Q: Which surface does this 92-residue minibinder cover on its target, an HTH iclR-type domain-containing protein from unclassified Elusimicrobiota?

Target: MKTCSEKFGLLLAHFFLGEREALTVSGAARLSGLRPREARVLLEILAQEGLLCAGGQGERTFLADTWSSRYRCCLKAYRRQVRTS

Starting binder: PKKKLVKKLAALAKDFAKRMEKAFASDDDDDDAAYKAFRDFKKGVEKVMNSPAMIKIIPDPEKRKNFVAVILAVFANSPDEDLIEEYLEEMA

Co-folded model of the target and the binder:
Amino acid sequence: MKTCSEKFGLLLAHFFLGEREALTVSGAARLSGLRPREARVLLEILAQEGLLCAGGQGERTFLADTWSSRYRCCLKAYRRQVRTS
Amino acid sequence: PKKKLVKKLAALAKDFAKRMEKAFASDDDDDDAAYKAFRDFKKGVEKVMNSPAMIKIIPDPEKRKNFVAVILAVFANSPDEDLIEEYLEEMA
Repeated sequence: MKTCSEKFGLLLAHFFLGEREALTVSGAARLSGLRPREARVLLEILAQEGLLCAGGQGERTFLADTWSSRYRCCLKAYRRQVRTS
Repeated sequence: PKKKLVKKLAALAKDFAKRMEKAFASDDDDDDAAYKAFRDFKKGVEKVMNSPAMIKIIPDPEKRKNFVAVILAVFANSPDEDLIEEYLEEMA
């Protein structure tokens, strides 16, 4: 069974390396293996920190905020981490 | 002094990961515990990044602010002191 940290890593991979497709809370839960409640908390934290945009009518969706300096700084760091591991 | 700062950042990330794991493992699923763990983590990282020793290393406050997000996004699930140190050196 994967830890919470490893499941969070799958969400990060989606938004920094993957397709970067917008995810609902339920979509993030399915992709990562997190429960929907866990996924919502982590997505909201990422949005609060300026890495994701939250939007949508009805069920919220989360998308990488690719224009923010914080997203670009984290992308650079994430790419470095992948390269050295 | 740089290695001490890196150790503090890594310890904060490990504590955050442990507290999030506990909050999510509870049958009661207390979202307040998860958000508190994050707030405590962010406060701790901000305290380290705004310390006099860190300001000497990274004088630019925007870079220090962005480092909070870097620690959260890329190091929270697997804190690596060597990688944290590399990113500090890049930003210096």

A: A mostly helical face, where the target's nonpolar V41, I45, C74 and A77 lie among charged R37, E49 and R80. All structures and outcomes here are computed, so experiments might show otherwise. Each step is compared with the baseline, the best design so far.

Q: What is the net effect of the binder substitution M20I?

A: No predicted change in binding. In helix 1, methionine only grazes target L42 and isoleucine finds no lasting contact, so little seems at stake.

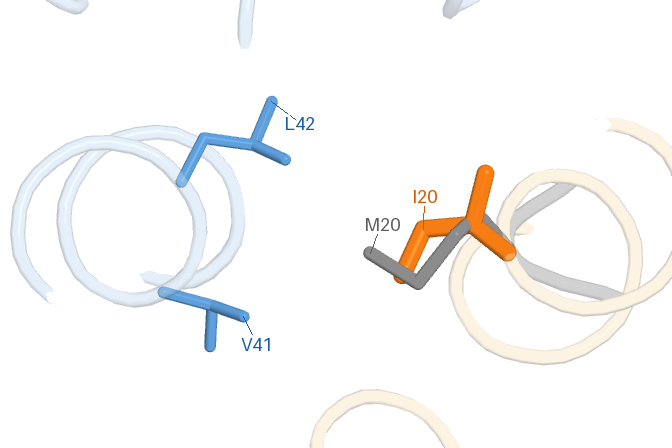
M20I near target V41 and L42, with the old side chain gray, the new orange and target residues blue. Dashes in these pictures mark polar contacts in a single prediction; the discussion ignores those that don't recur across predictions.

Q: Does the E21T variant hold the target more tightly?

A: Seemingly not; its predicted grip stays similar. The helix 1 glutamate rests against target C4 and hydrogen-bonds to its backbone. Threonine hardly reaches C4, suggesting that bond is dispensable.

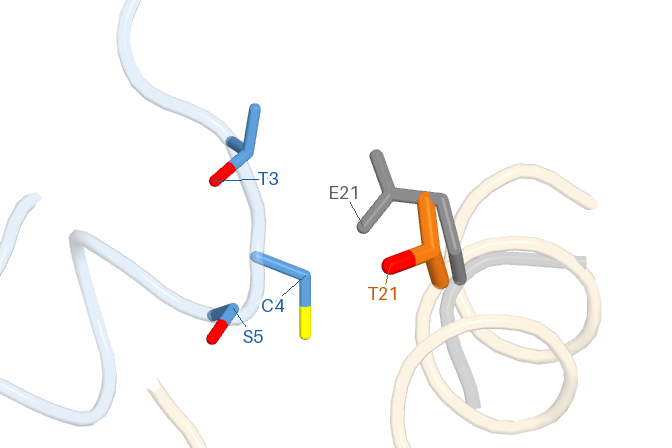
E21T beside target T3, C4 and S5.

Q: Should A73T go into affinity maturation?

A: Yes; it boosts predicted binding and joins the baseline. In helix 4, alanine touches target C74, whereas threonine meets target L46, E49 and L51. Its larger, branched side chain may fill this partly nonpolar space better. Binder N77 also gains contacts with target G9 and L12.

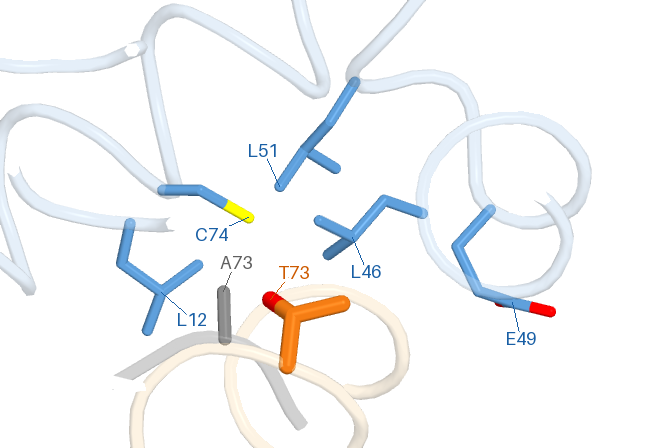
A73T among target L12, L46, E49, L51 and C74.

Q: Consider N77V+E90D+M91L. Does it raise, lower or preserve binding?

A: It raises predicted binding, and all three substitutions carry forward. In helix 4, valine gives up asparagine's hydrogen bonds and nestles against target F8, G9 and L12, plausibly suiting that nonpolar patch. In helix 5, binder D90 keeps the salt bridge to target R80 but not K76, while position 91 has no stable contact either way. No single substitution can take the credit.

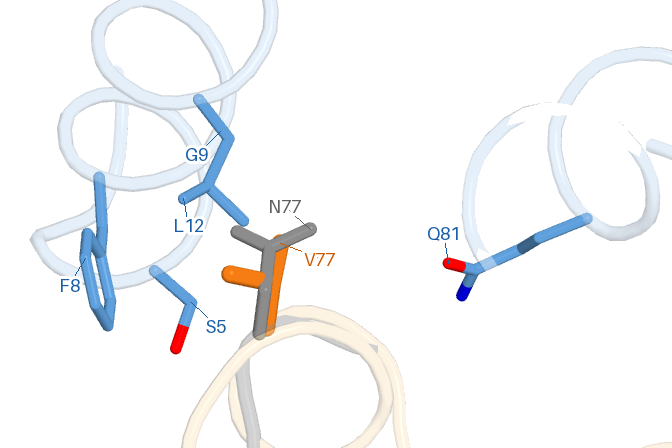
N77V with target S5, F8, G9, L12 and Q81.

Q: Is V68R an improvement or a regression?

A: A predicted regression. This helix 4 position goes from no lasting contact to a salt bridge with target E49. However, binder K42 loses its packing against E49, and binder V77 against target L12. The new bridge may cost more than it adds.

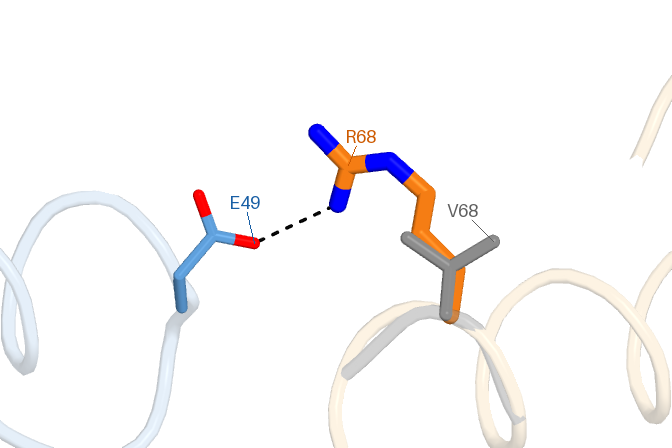
V68R beside target E49.

Q: What net effect does F38Y have?

A: Essentially none on modelled binding. The helix 2 ring still lies against target I45 and E49, adding contact with Q48 and a hydrogen bond to E49. Binder K42 loses its packing there, perhaps offsetting the additions.

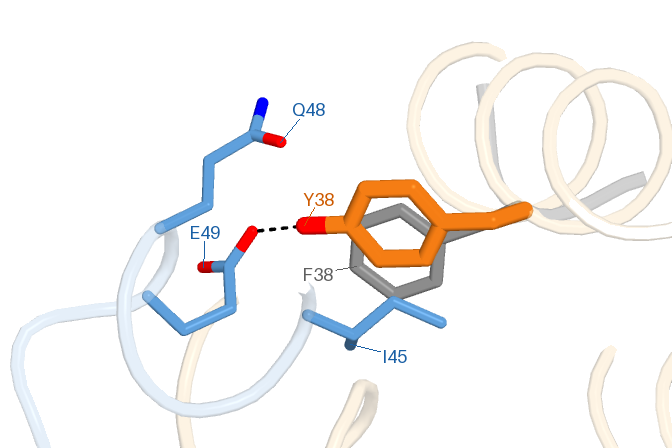
F38Y with target I45, Q48 and E49.

Q: Does D31G+Y35F+V70L tighten the hold?

A: Seemingly not; the predicted grip loosens. In helix 2, glycine forfeits salt bridges to target R37 and R40, and phenylalanine loses the hydrogen bond to target E44. In helix 4, leucine loses target C73. Glycine can also destabilize helices, but this step cannot separate these effects.

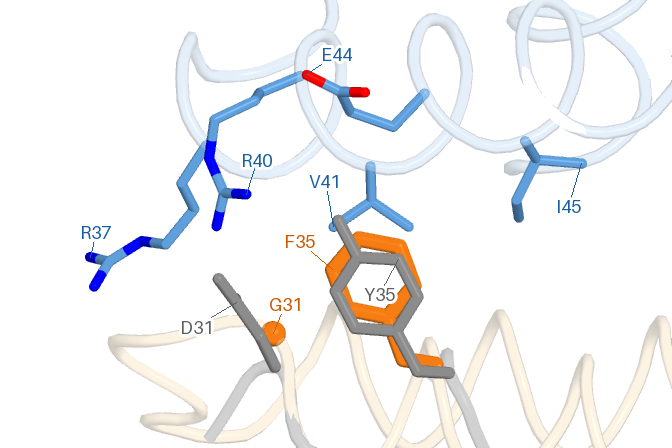
Y35F and D31G near target R37, R40, V41, E44 and I45.

Q: Does E21Y+L72A+L83S belong in affinity maturation?

A: No; it severely undermines predicted binding. Tyrosine loses the hydrogen bond to target C4, and position 72 only skims target E49 either way. In helix 5, small, polar serine gives up leucine's packing against target Q81 and T84. That may matter, though it is not isolated here.

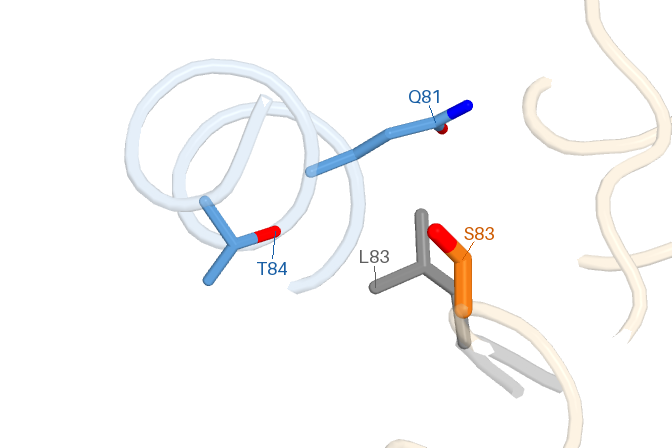
L83S beside target Q81 and T84.

Q: Take F24I. Does binding rise, fall or hold?

A: It is predicted to fall. The helix 1 phenylalanine spans target C4, E38, V41 and L42. Isoleucine keeps the backbone hydrogen bond to target R35 but loses V41 and L42, suggesting that the ring's reach matters.

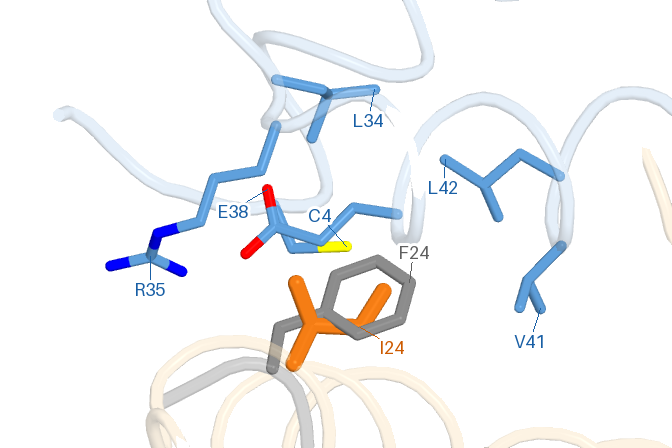
F24I among target C4, L34, R35, E38, V41 and L42.

Q: Is E21Y alone an improvement or a regression?

A: A regression in the predictions. Tyrosine leans on target C4 without the hydrogen bond. Threonine loses that bond harmlessly, so bulk or greasiness is the likelier problem. The loss is smaller than with L72A and L83S included, implicating at least one of them too.

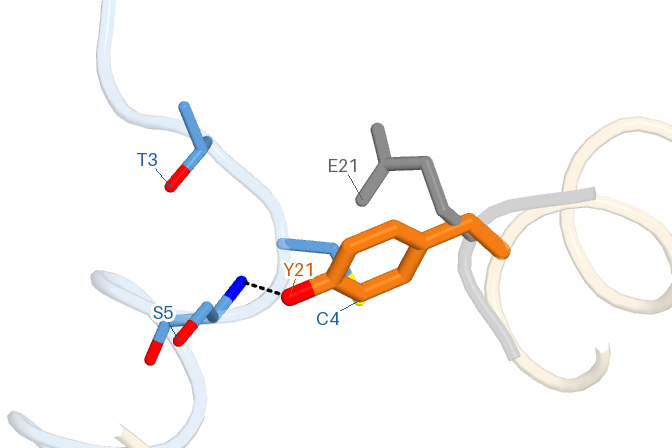
E21Y beside target T3, C4 and S5.

Q: What is the net effect of V70L by itself?

A: A net loss in computed binding. Valine fits against target C73, C74 and A77, while leucine keeps only the latter two. The longer side chain may fit poorly, which could also help explain the result for D31G+Y35F+V70L.

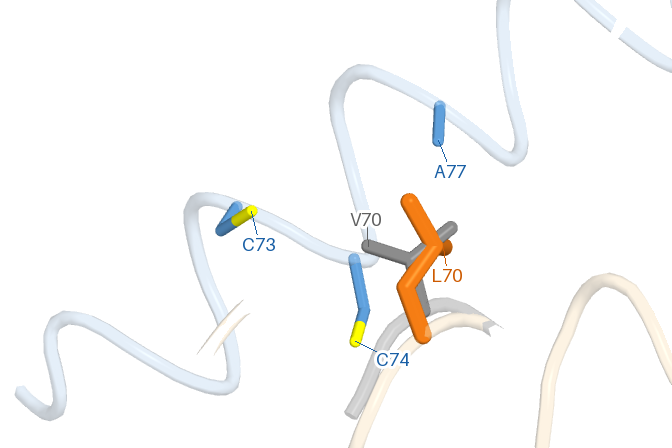
V70L with target C73, C74 and A77.

Q: Does the E62R+E86D+Y87W variant grip more tightly?

A: Apparently not; its modelled grip is similar. In helix 5, tryptophan extends tyrosine's contact with target A77 to K76 and R80, while position 86 still only brushes R80. Arginine at binder position 62 loses a faint touch on target S69. The broader contact brings no evident benefit in this combination.

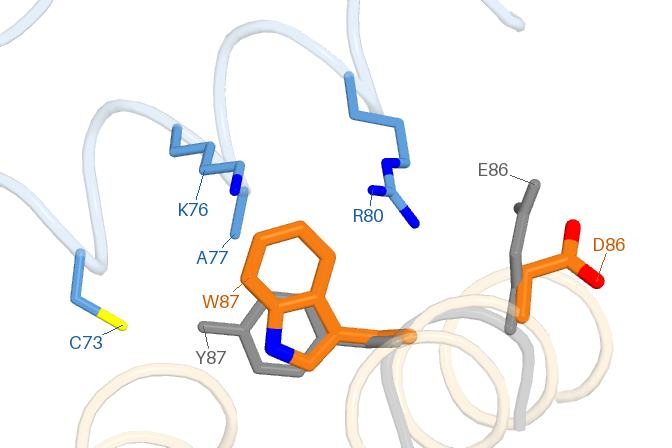
Y87W and E86D near target C73, K76, A77 and R80.

Q: Should D30N go forward?

A: It is optional; predicted binding is unaffected, and the baseline stays. This loop aspartate scarcely reaches target R37, and asparagine has no steady partner, so the charge seems to contribute little.

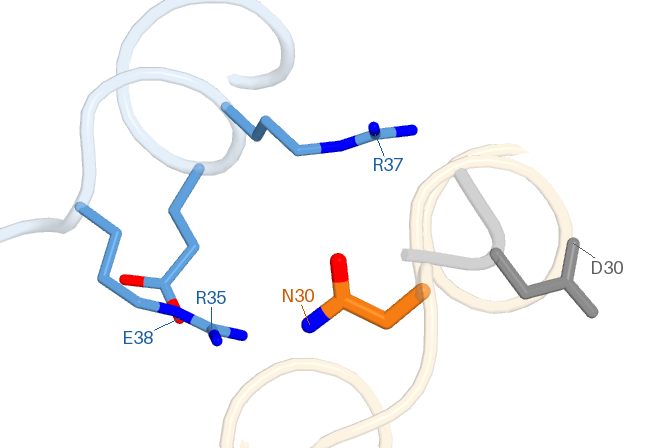
D30N near target R35, R37 and E38.

Q: Consider F24L+L83I+E86S. Is binding raised, lowered or preserved?

A: Lowered, the model predicts. Leucine at 24 loses target C4, V41 and L42, isoleucine at 83 loses target T84, and position 86 remains marginal. The resemblance to F24I points toward the missing ring, without clearing the other substitutions.

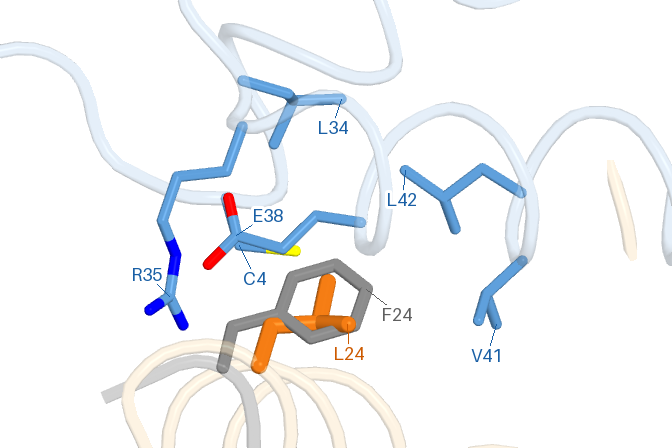
F24L among target C4, L34, R35, E38, V41 and L42.

Q: Is Y35F alone better or worse than the baseline?

A: Neither; predicted binding is on par. The ring stays against target V41 and trades its hydrogen bond to target E44 for packing, so the hydroxyl appears unnecessary.

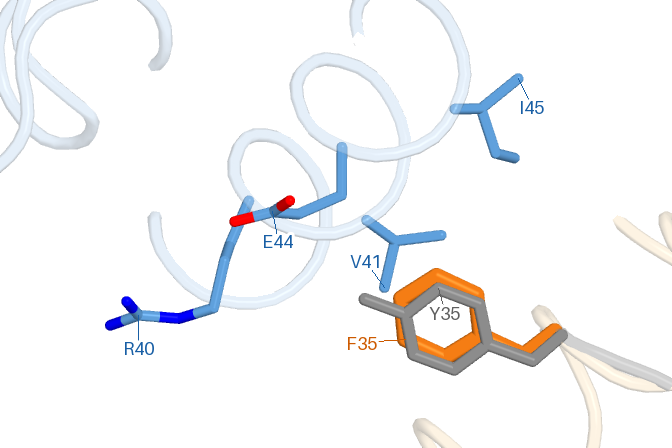
Y35F with target R40, V41, E44 and I45.

Q: What is the net result of Y87M?

A: A gain in predicted binding, making this the baseline. Both side chains touch target A77, so that contact does not explain it. Flexible methionine may let the interface settle, since binder L83 gains target R80 and binder F24 gains target L34.

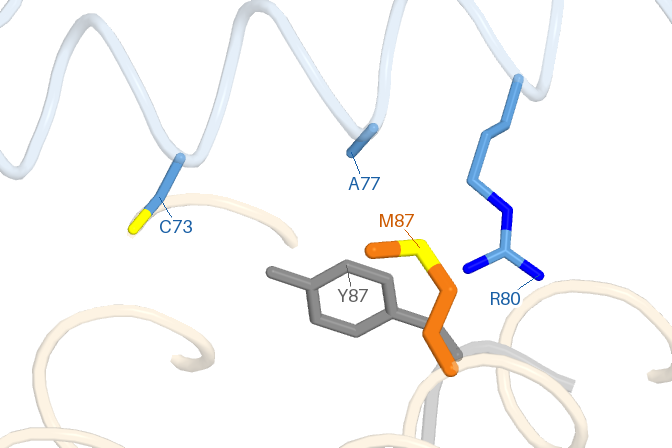
Y87M near target C73, A77 and R80.

Q: Does E21L strengthen the grip?

A: Seemingly not; the computed grip weakens. Leucine loses the hydrogen bond to target C4, and binder F24 slips off target L34. As with tyrosine, a bulky, hydrophobic side chain seems less suitable here than glutamate or threonine.

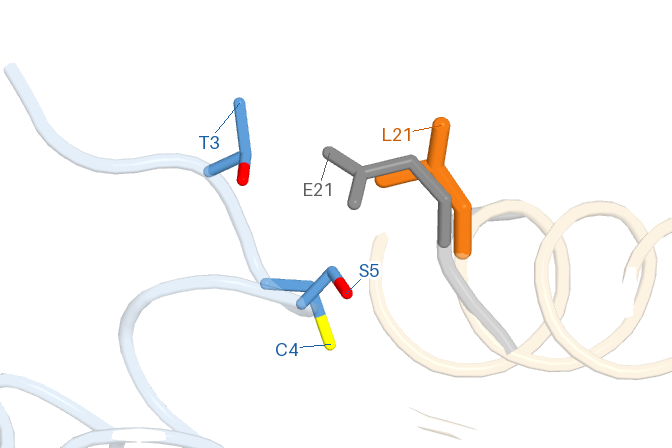
E21L beside target T3, C4 and S5.

Q: Should K42H enter affinity maturation?

A: No; it is expected to undermine binding. The helix 2 lysine lies along target E49 and forms a salt bridge with it. Histidine, shorter and usually uncharged, only grazes target Q48 and E49, which probably explains the loss.

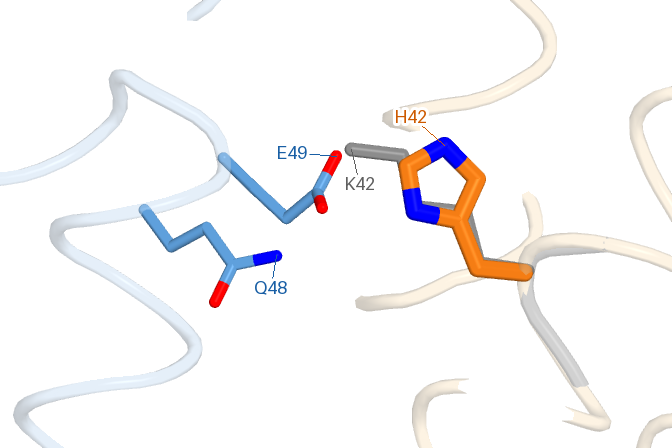
K42H beside target Q48 and E49.

Q: Which design comes out best overall?

A: The one carrying A73T+N77V+Y87M+E90D+M91L. It is predicted to bind far better than the start, with a confidently modelled interface.

Final binder: PKKKLVKKLAALAKDFAKRMEKAFASDDDDDDAAYKAFRDFKKGVEKVMNSPAMIKIIPDPEKRKNFVAVILTVFAVSPDEDLIEEMLEDLA

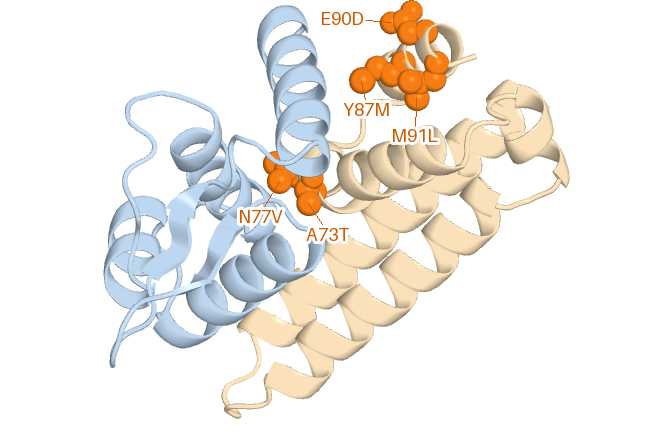
The final complex, with the target pale blue, the binder pale orange and side chains that differ from the start as orange spheres.

Q: What does this target want from a binder?

A: The predictions favor an aromatic ring at binder position 24, reaching target V41 and L42, and compact, branched side chains along helix 4: V70 against target C73, C74 and A77, and T73 against target L46 and L51. Binder V77 covers target F8, G9 and L12, though its benefit is seen only in combination. In helix 5, they favor methionine at 87 and probably leucine at 83.

Among charged residues, they favor binder K42 opposite target E49. The best design also pairs binder D29 and D31 with target R37, and binder E86 and D90 with target R80, although those pairs are not tested individually. Binder positions 35 and 38 accept phenylalanine or tyrosine.

On the binder, the predictions argue against bulky hydrophobic residues at 21, smaller aliphatic ones at 24, histidine at 42, leucine at 70, and arginine at 68, where a new salt bridge comes with a loss of existing packing.